The surface that this nanobody covered was built mainly from helices and strands. A patch of tyrosine, leucine and tryptophan offered hydrophobic packing, while acidic helix residues and a strand arginine offered polar partners. The target was a virulence factor domain-containing protein from Alphaproteobacteria, of which the sequence here may be a single domain.

Target sequence: MAEVTVVYWRDIPAQVIVGRGRKGAKRQLAERFEKAIDRCAMRVGAAGTDAYLAEWRRGEPYEVPGTPEEAAAREAERLEAAYDQDRLKALIENDGRDATAGEPAGIETTGSTGGES

Starting nanobody: EVQLVESGGGLVQPGGSLTLSCAASGFTSRLIVMAWYRQAPGKKRELVAGIGGGSLTDYMDSVKGRFTISRDNAKNSVYLQMNSLRAEDTAVYYCAAADPASDDDPLFYDYWGQGTLVTVSS

Every structure and binding outcome described here was predicted by computation, and none was measured. Residues are numbered sequentially along each chain, without an antibody numbering scheme. Each step made one substitution in the binding loops (CDRs) of the reference, meaning the best binder up to that point.

## Step 1: Ala98Leu

Ala98 in CDR3 rested against target Leu53. With leucine in its place, the design ranked worse than the starting nanobody. No reliable binding pose emerged, so contacts could not explain the loss, although the larger side chain may have lacked room.

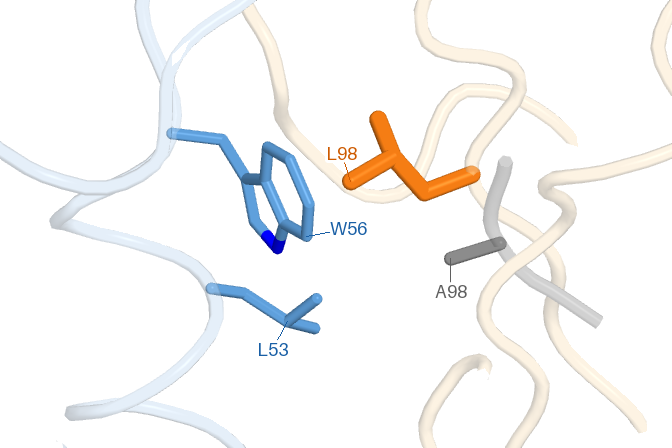
Ala98Leu beside target Leu53 and Trp56, with the old side chain in gray, the new one in orange and target residues in blue. Only one of the repeated predictions is pictured each time, with dashes for its possible hydrogen bonds; the discussion ignores those that don't recur across predictions.

## Step 2: Gly54Leu

Leucine replaced CDR2 Gly54, which only grazed target Asp38. Predicted affinity stayed about level, and the reference was kept. Leu54 lay against target Glu34, Lys35 and Asp38, with a backbone hydrogen bond to Asp38, while CDR1 gained contacts with target Gln15. A hydrocarbon side chain probably had little to gain on such a charged surface.

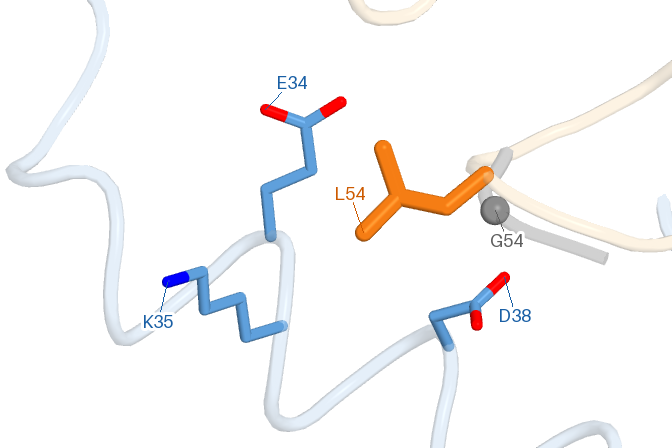
Gly54Leu with target Glu34, Lys35 and Asp38.

## Step 3: Pro100Phe

CDR3 Pro100, which sat against target Trp56, became phenylalanine. The modelled interaction got weaker, and proline stayed. The variant could not be placed on the target with confidence, leaving a poor fit of the bulky ring as only a conjecture.

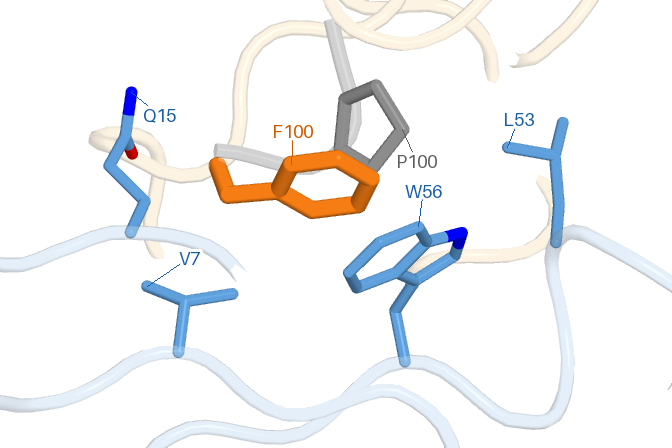
Pro100Phe with target Val7, Gln15, Leu53 and Trp56.

## Step 4: Asp58Asn

Asp58 in CDR2 touched target Gly48, and asparagine offered a similar shape without the charge. The variant scored below the reference and was dropped. Its pose was too uncertain to interpret, but the similarity of the two side chains suggested that the carboxylate mattered.

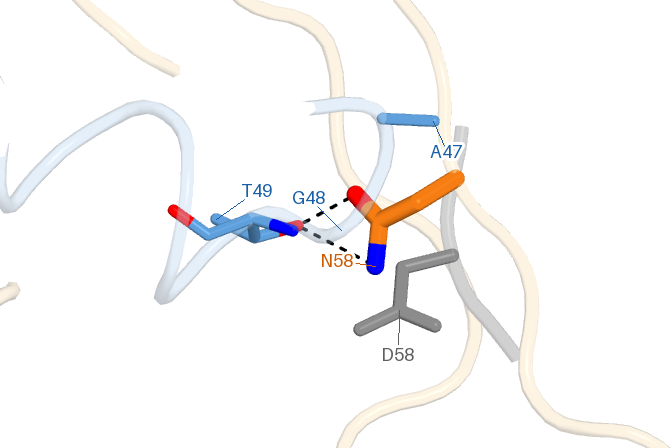
Asp58Asn with target Ala47, Gly48 and Thr49.

## Step 5: Gly52Met

Methionine replaced CDR2 Gly52, which had made only faint contact with target Thr49. Predicted affinity rose sharply, and this design became the reference.

Met52 packed against target Gly48, Thr49 and Tyr52, probably filling space that glycine had left empty. Nearby, binder Leu56 reached target Asp38, and binder Asp58 gained a hydrogen bond to target Thr49. Binder Arg30, Val33 and Pro100 lost packing against target Glu34, Thr49 and Trp56, respectively, but the closer fit of CDR2 apparently outweighed this.

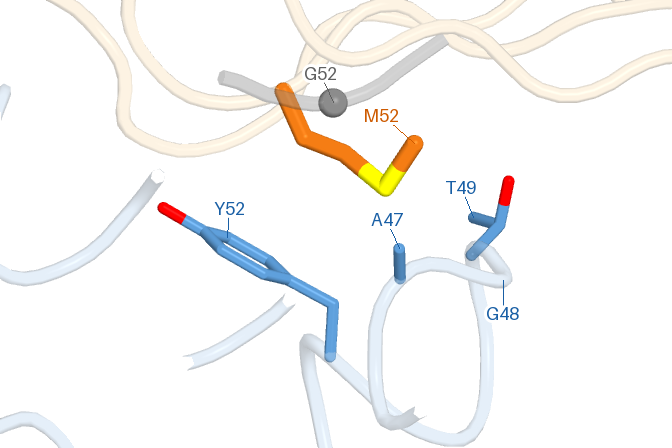
Gly52Met with target Ala47, Gly48, Thr49 and Tyr52.

## Step 6: Gly54Arg

Binder Gly54, now making a backbone hydrogen bond to target Asp38, was changed to arginine. The predicted effect was neutral, so glycine remained. Arg54 kept that bond, touched target Lys35 and formed salt bridges with target Glu31 and Glu34. The cost of shedding water and ordering a long side chain may have cancelled their benefit.

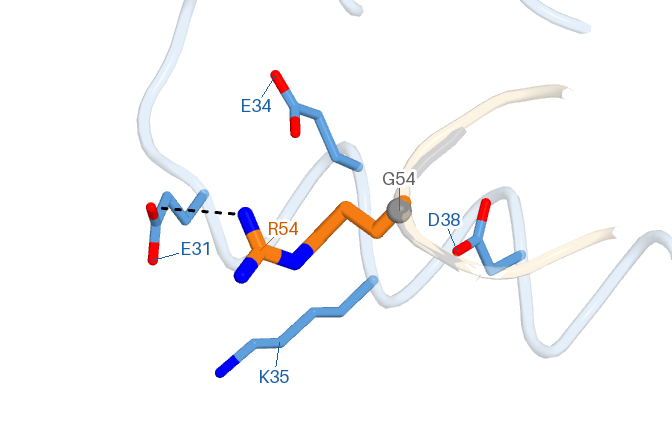
Gly54Arg with target Glu31, Glu34, Lys35 and Asp38.

## Step 7: Met52Gln

Glutamine took the place of binder Met52, which lay against target Gly48, Thr49 and Tyr52. The two designs ranked about equally, and methionine was retained. Gln52 still packed against Thr49 and Tyr52, and it hydrogen-bonded to target Thr49 and the backbone of target Ala47. Filling this space seemed to matter more than whether the side chain was polar.

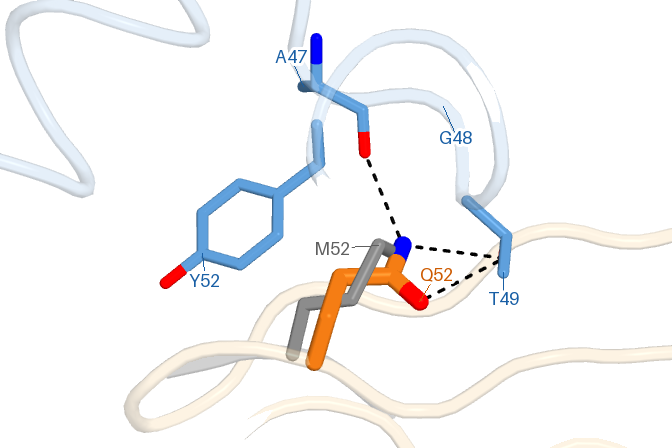
Met52Gln with target Ala47, Gly48, Thr49 and Tyr52.

## Step 8: Tyr109Phe

CDR3 Tyr109 leaned on target Leu53, and substitution with phenylalanine removed only its hydroxyl. The modelled interaction got stronger, making this the new reference. Phe109 contacted both Thr49 and Leu53 of the target. Binder Leu31 also gained packing against target Ala14 and Gln28, and binder Gly54 a backbone hydrogen bond to target Glu34, while binder Ile32 left target Trp56. Without a hydroxyl to satisfy, the ring may have settled more easily against the helix.

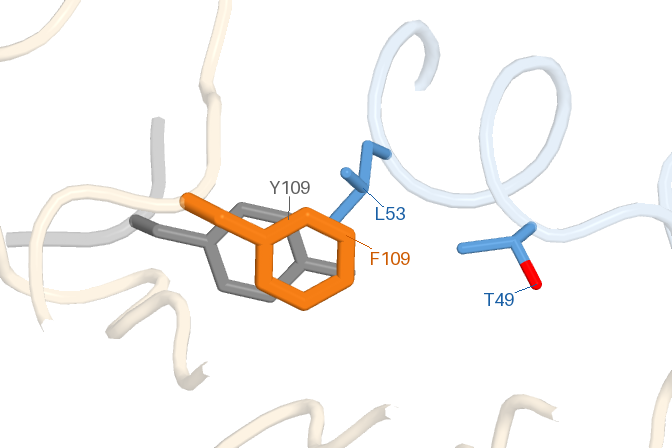
Tyr109Phe with target Thr49 and Leu53.

## Step 9: Leu56Ile

CDR2 Leu56, nestled among target Asp38, Met42, Ala47 and Tyr52, was exchanged for its isomer isoleucine. Predicted affinity fell, and leucine was kept. Ile56 touched the same residues, so the contacts did not explain the result. Branching closer to the backbone may have made for a poorer fit.

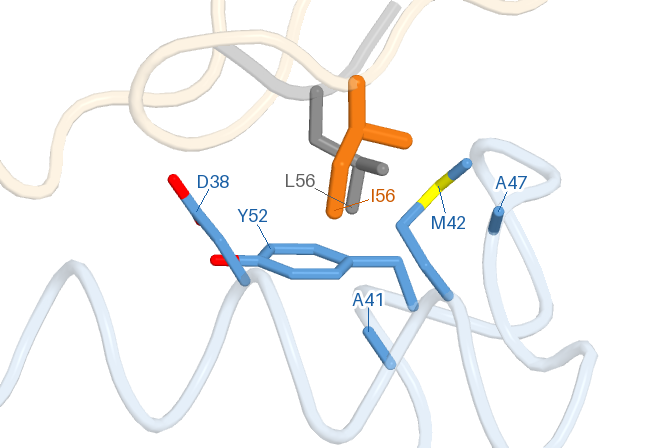
Leu56Ile with target Asp38, Ala41, Met42, Ala47 and Tyr52.

## Step 10: Pro100Leu

Binder Pro100, again resting on target Trp56 in this reference, became leucine. The variant scored about level with the reference and was not adopted. Leu100 kept the Trp56 contact and reached target Val7 and Gln15. Meanwhile CDR1 traded contacts with target Ala14 and Gln28 for others with Glu34 and Trp56, so gains and losses plausibly balanced.

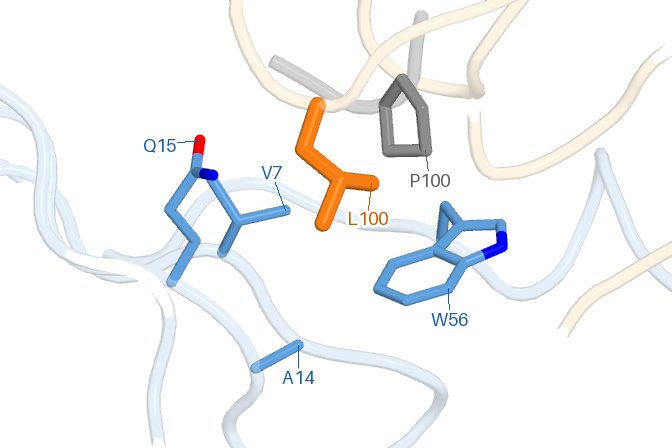
Pro100Leu with target Val7, Ala14, Gln15 and Trp56.

## Step 11: Phe109Thr

Threonine replaced binder Phe109, whose ring covered target Thr49 and Leu53. The predicted effect was strongly negative, and the reference stood. Thr109 made no consistent contact with the target, and binder Leu107 lost its hold on target Leu53. New contacts elsewhere, including binder Ala98 against Leu53, did not compensate. The small polar side chain was probably too short to cover this patch.

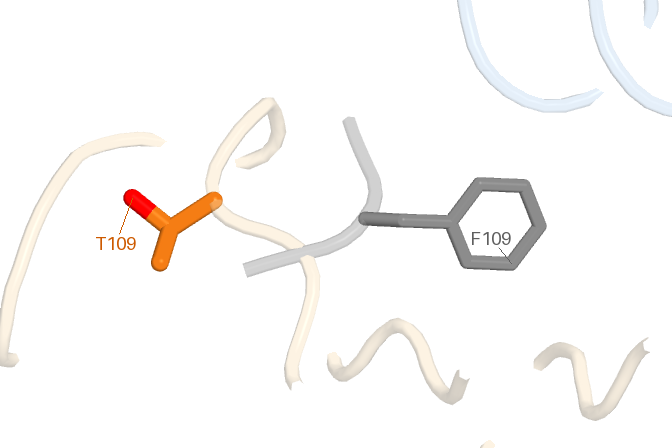
Phe109Thr, with the previous binder superimposed on the new pose.

## Step 12: Phe109Met

The same binder phenylalanine, on target Thr49 and Leu53, was next changed to methionine. This design ranked worse and was set aside. Met109 only brushed those residues, and binder Leu107 again lost target Leu53, while binder Leu56 lost target Ala47. Hydrophobicity alone seemed insufficient, since a flexible chain lacks the broad, rigid face of a ring.

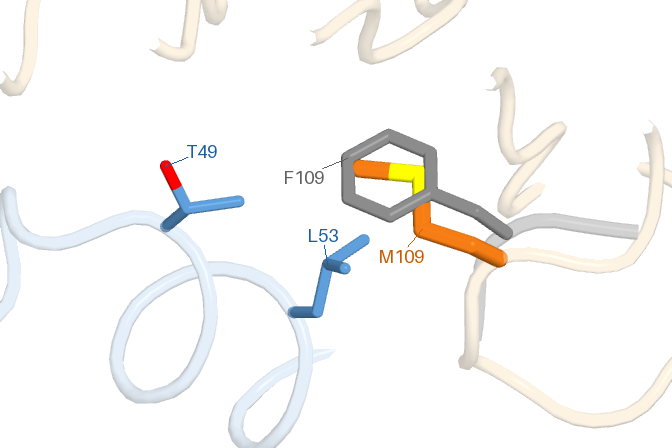
Phe109Met with target Thr49 and Leu53.

## Step 13: Pro100Val

Valine was substituted for binder Pro100 at its contact with target Trp56. The design scored below the reference, so proline remained. Val100 still touched Trp56, while binder Arg30 lost a backbone hydrogen bond to target Gln28 and binder Thr28 gained a hydrogen bond to target Lys26. These changes gave no clear cause. Because leucine had been tolerated and phenylalanine had not, side-chain shape may have mattered more than proline's rigidity.

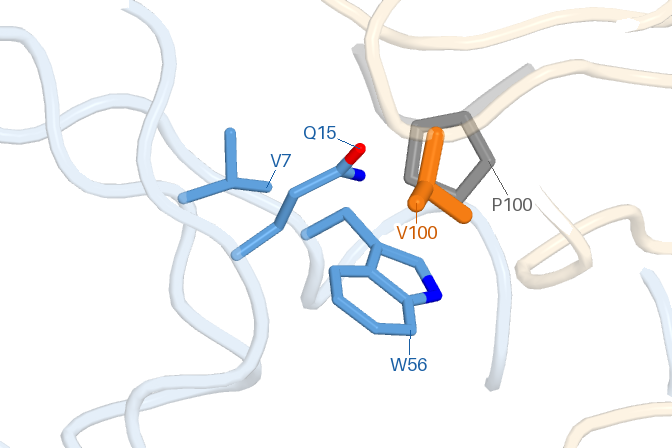
Pro100Val with target Val7, Gln15 and Trp56.

## Step 14: Asp103Gln

CDR3 Asp103, by now in only marginal contact with target Arg58, became glutamine. The modelled interaction was essentially unchanged, and aspartate was kept. Gln103 was just as loosely engaged, suggesting that the negative charge had contributed little despite the nearby arginine.

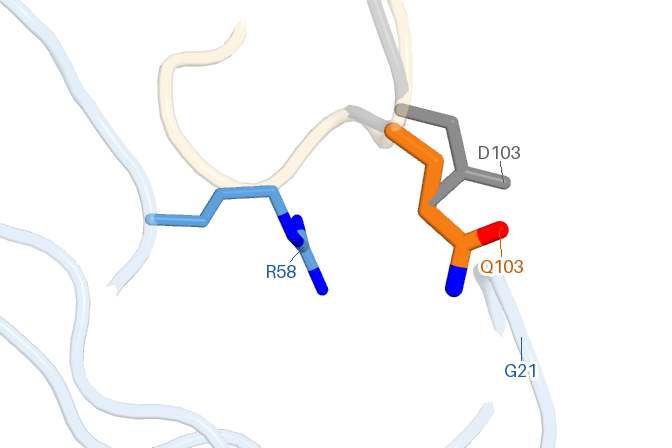
Asp103Gln with target Gly21 and Arg58.

## Step 15: Ala98Val

Binder Ala98, which only skimmed target Leu53 in this reference, was enlarged to valine. Predicted affinity fell, and alanine stayed. Val98 did pack against Leu53, but binder Leu31, Gly54 and Leu107 lost contacts with target Ala14, Glu34 and Trp56, respectively, as CDR3 picked up others. Together with the leucine result, this suggested that extra bulk here nudged the binder out of position.

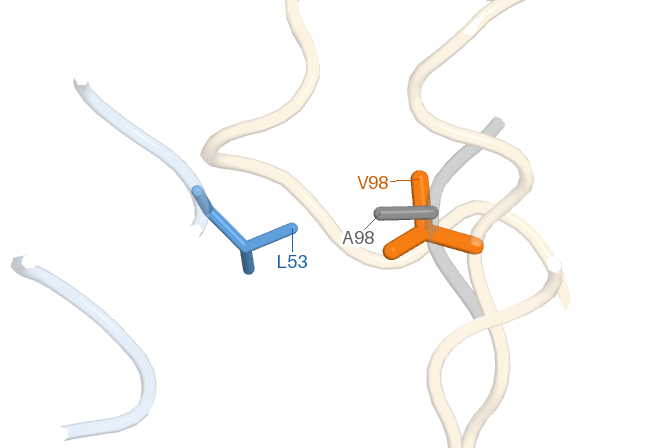
Ala98Val with target Leu53.

## Step 16: Ala101Asn

Asparagine replaced CDR3 Ala101, which made a backbone hydrogen bond to target Arg58. The modelled interaction got much weaker, and the substitution was discarded. Asn101 lost that bond and lay against target Ile17 and Lys26 instead, while CDR1 shifted away from target Ala14 and Gln28. The larger side chain probably could not be accommodated with the backbone bond intact.

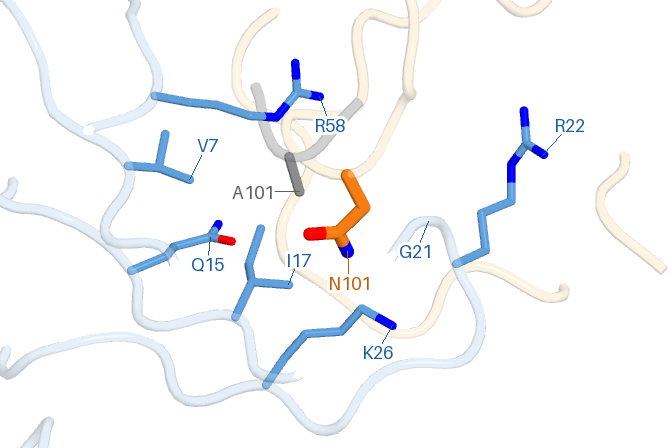
Ala101Asn with surrounding target residues, including Ile17, Lys26 and Arg58.

## What the predictions favored

The best design carried Gly52Met and Tyr109Phe. It ranked far better than the start, and its interface was predicted with moderate confidence.

Final nanobody: EVQLVESGGGLVQPGGSLTLSCAASGFTSRLIVMAWYRQAPGKKRELVAGIMGGSLTDYMDSVKGRFTISRDNAKNSVYLQMNSLRAEDTAVYYCAAADPASDDDPLFFDYWGQGTLVTVSS

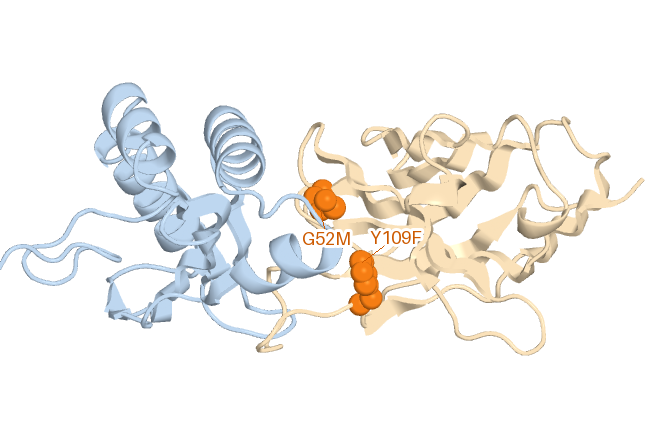
The final complex, with the target in pale blue, the binder in pale orange and the side chains that differ from the start as orange spheres.

The predictions favored a binder that closely covered target Thr49, Tyr52 and Leu53. This called for a long, flexible side chain at binder position 52, either methionine or glutamine, and an aromatic ring at 109, preferably phenylalanine. Binder Leu56 and Asp58 supported the neighbouring surface, and even close relatives ranked worse at both.

Elsewhere, binder Leu31, Pro100 and Leu107 met target Trp56, while binder Ala101 and Ser102 made backbone hydrogen bonds to target Arg58. The models preferred alanine at binder positions 98 and 101, and proline or leucine at 100. They disfavored added bulk at 98, valine or phenylalanine at 100 and, most strongly, asparagine at 101 and threonine at 109. Binder positions 54 and 103 tolerated the substitutions tried, but even new salt bridges at 54 brought no gain in predicted affinity.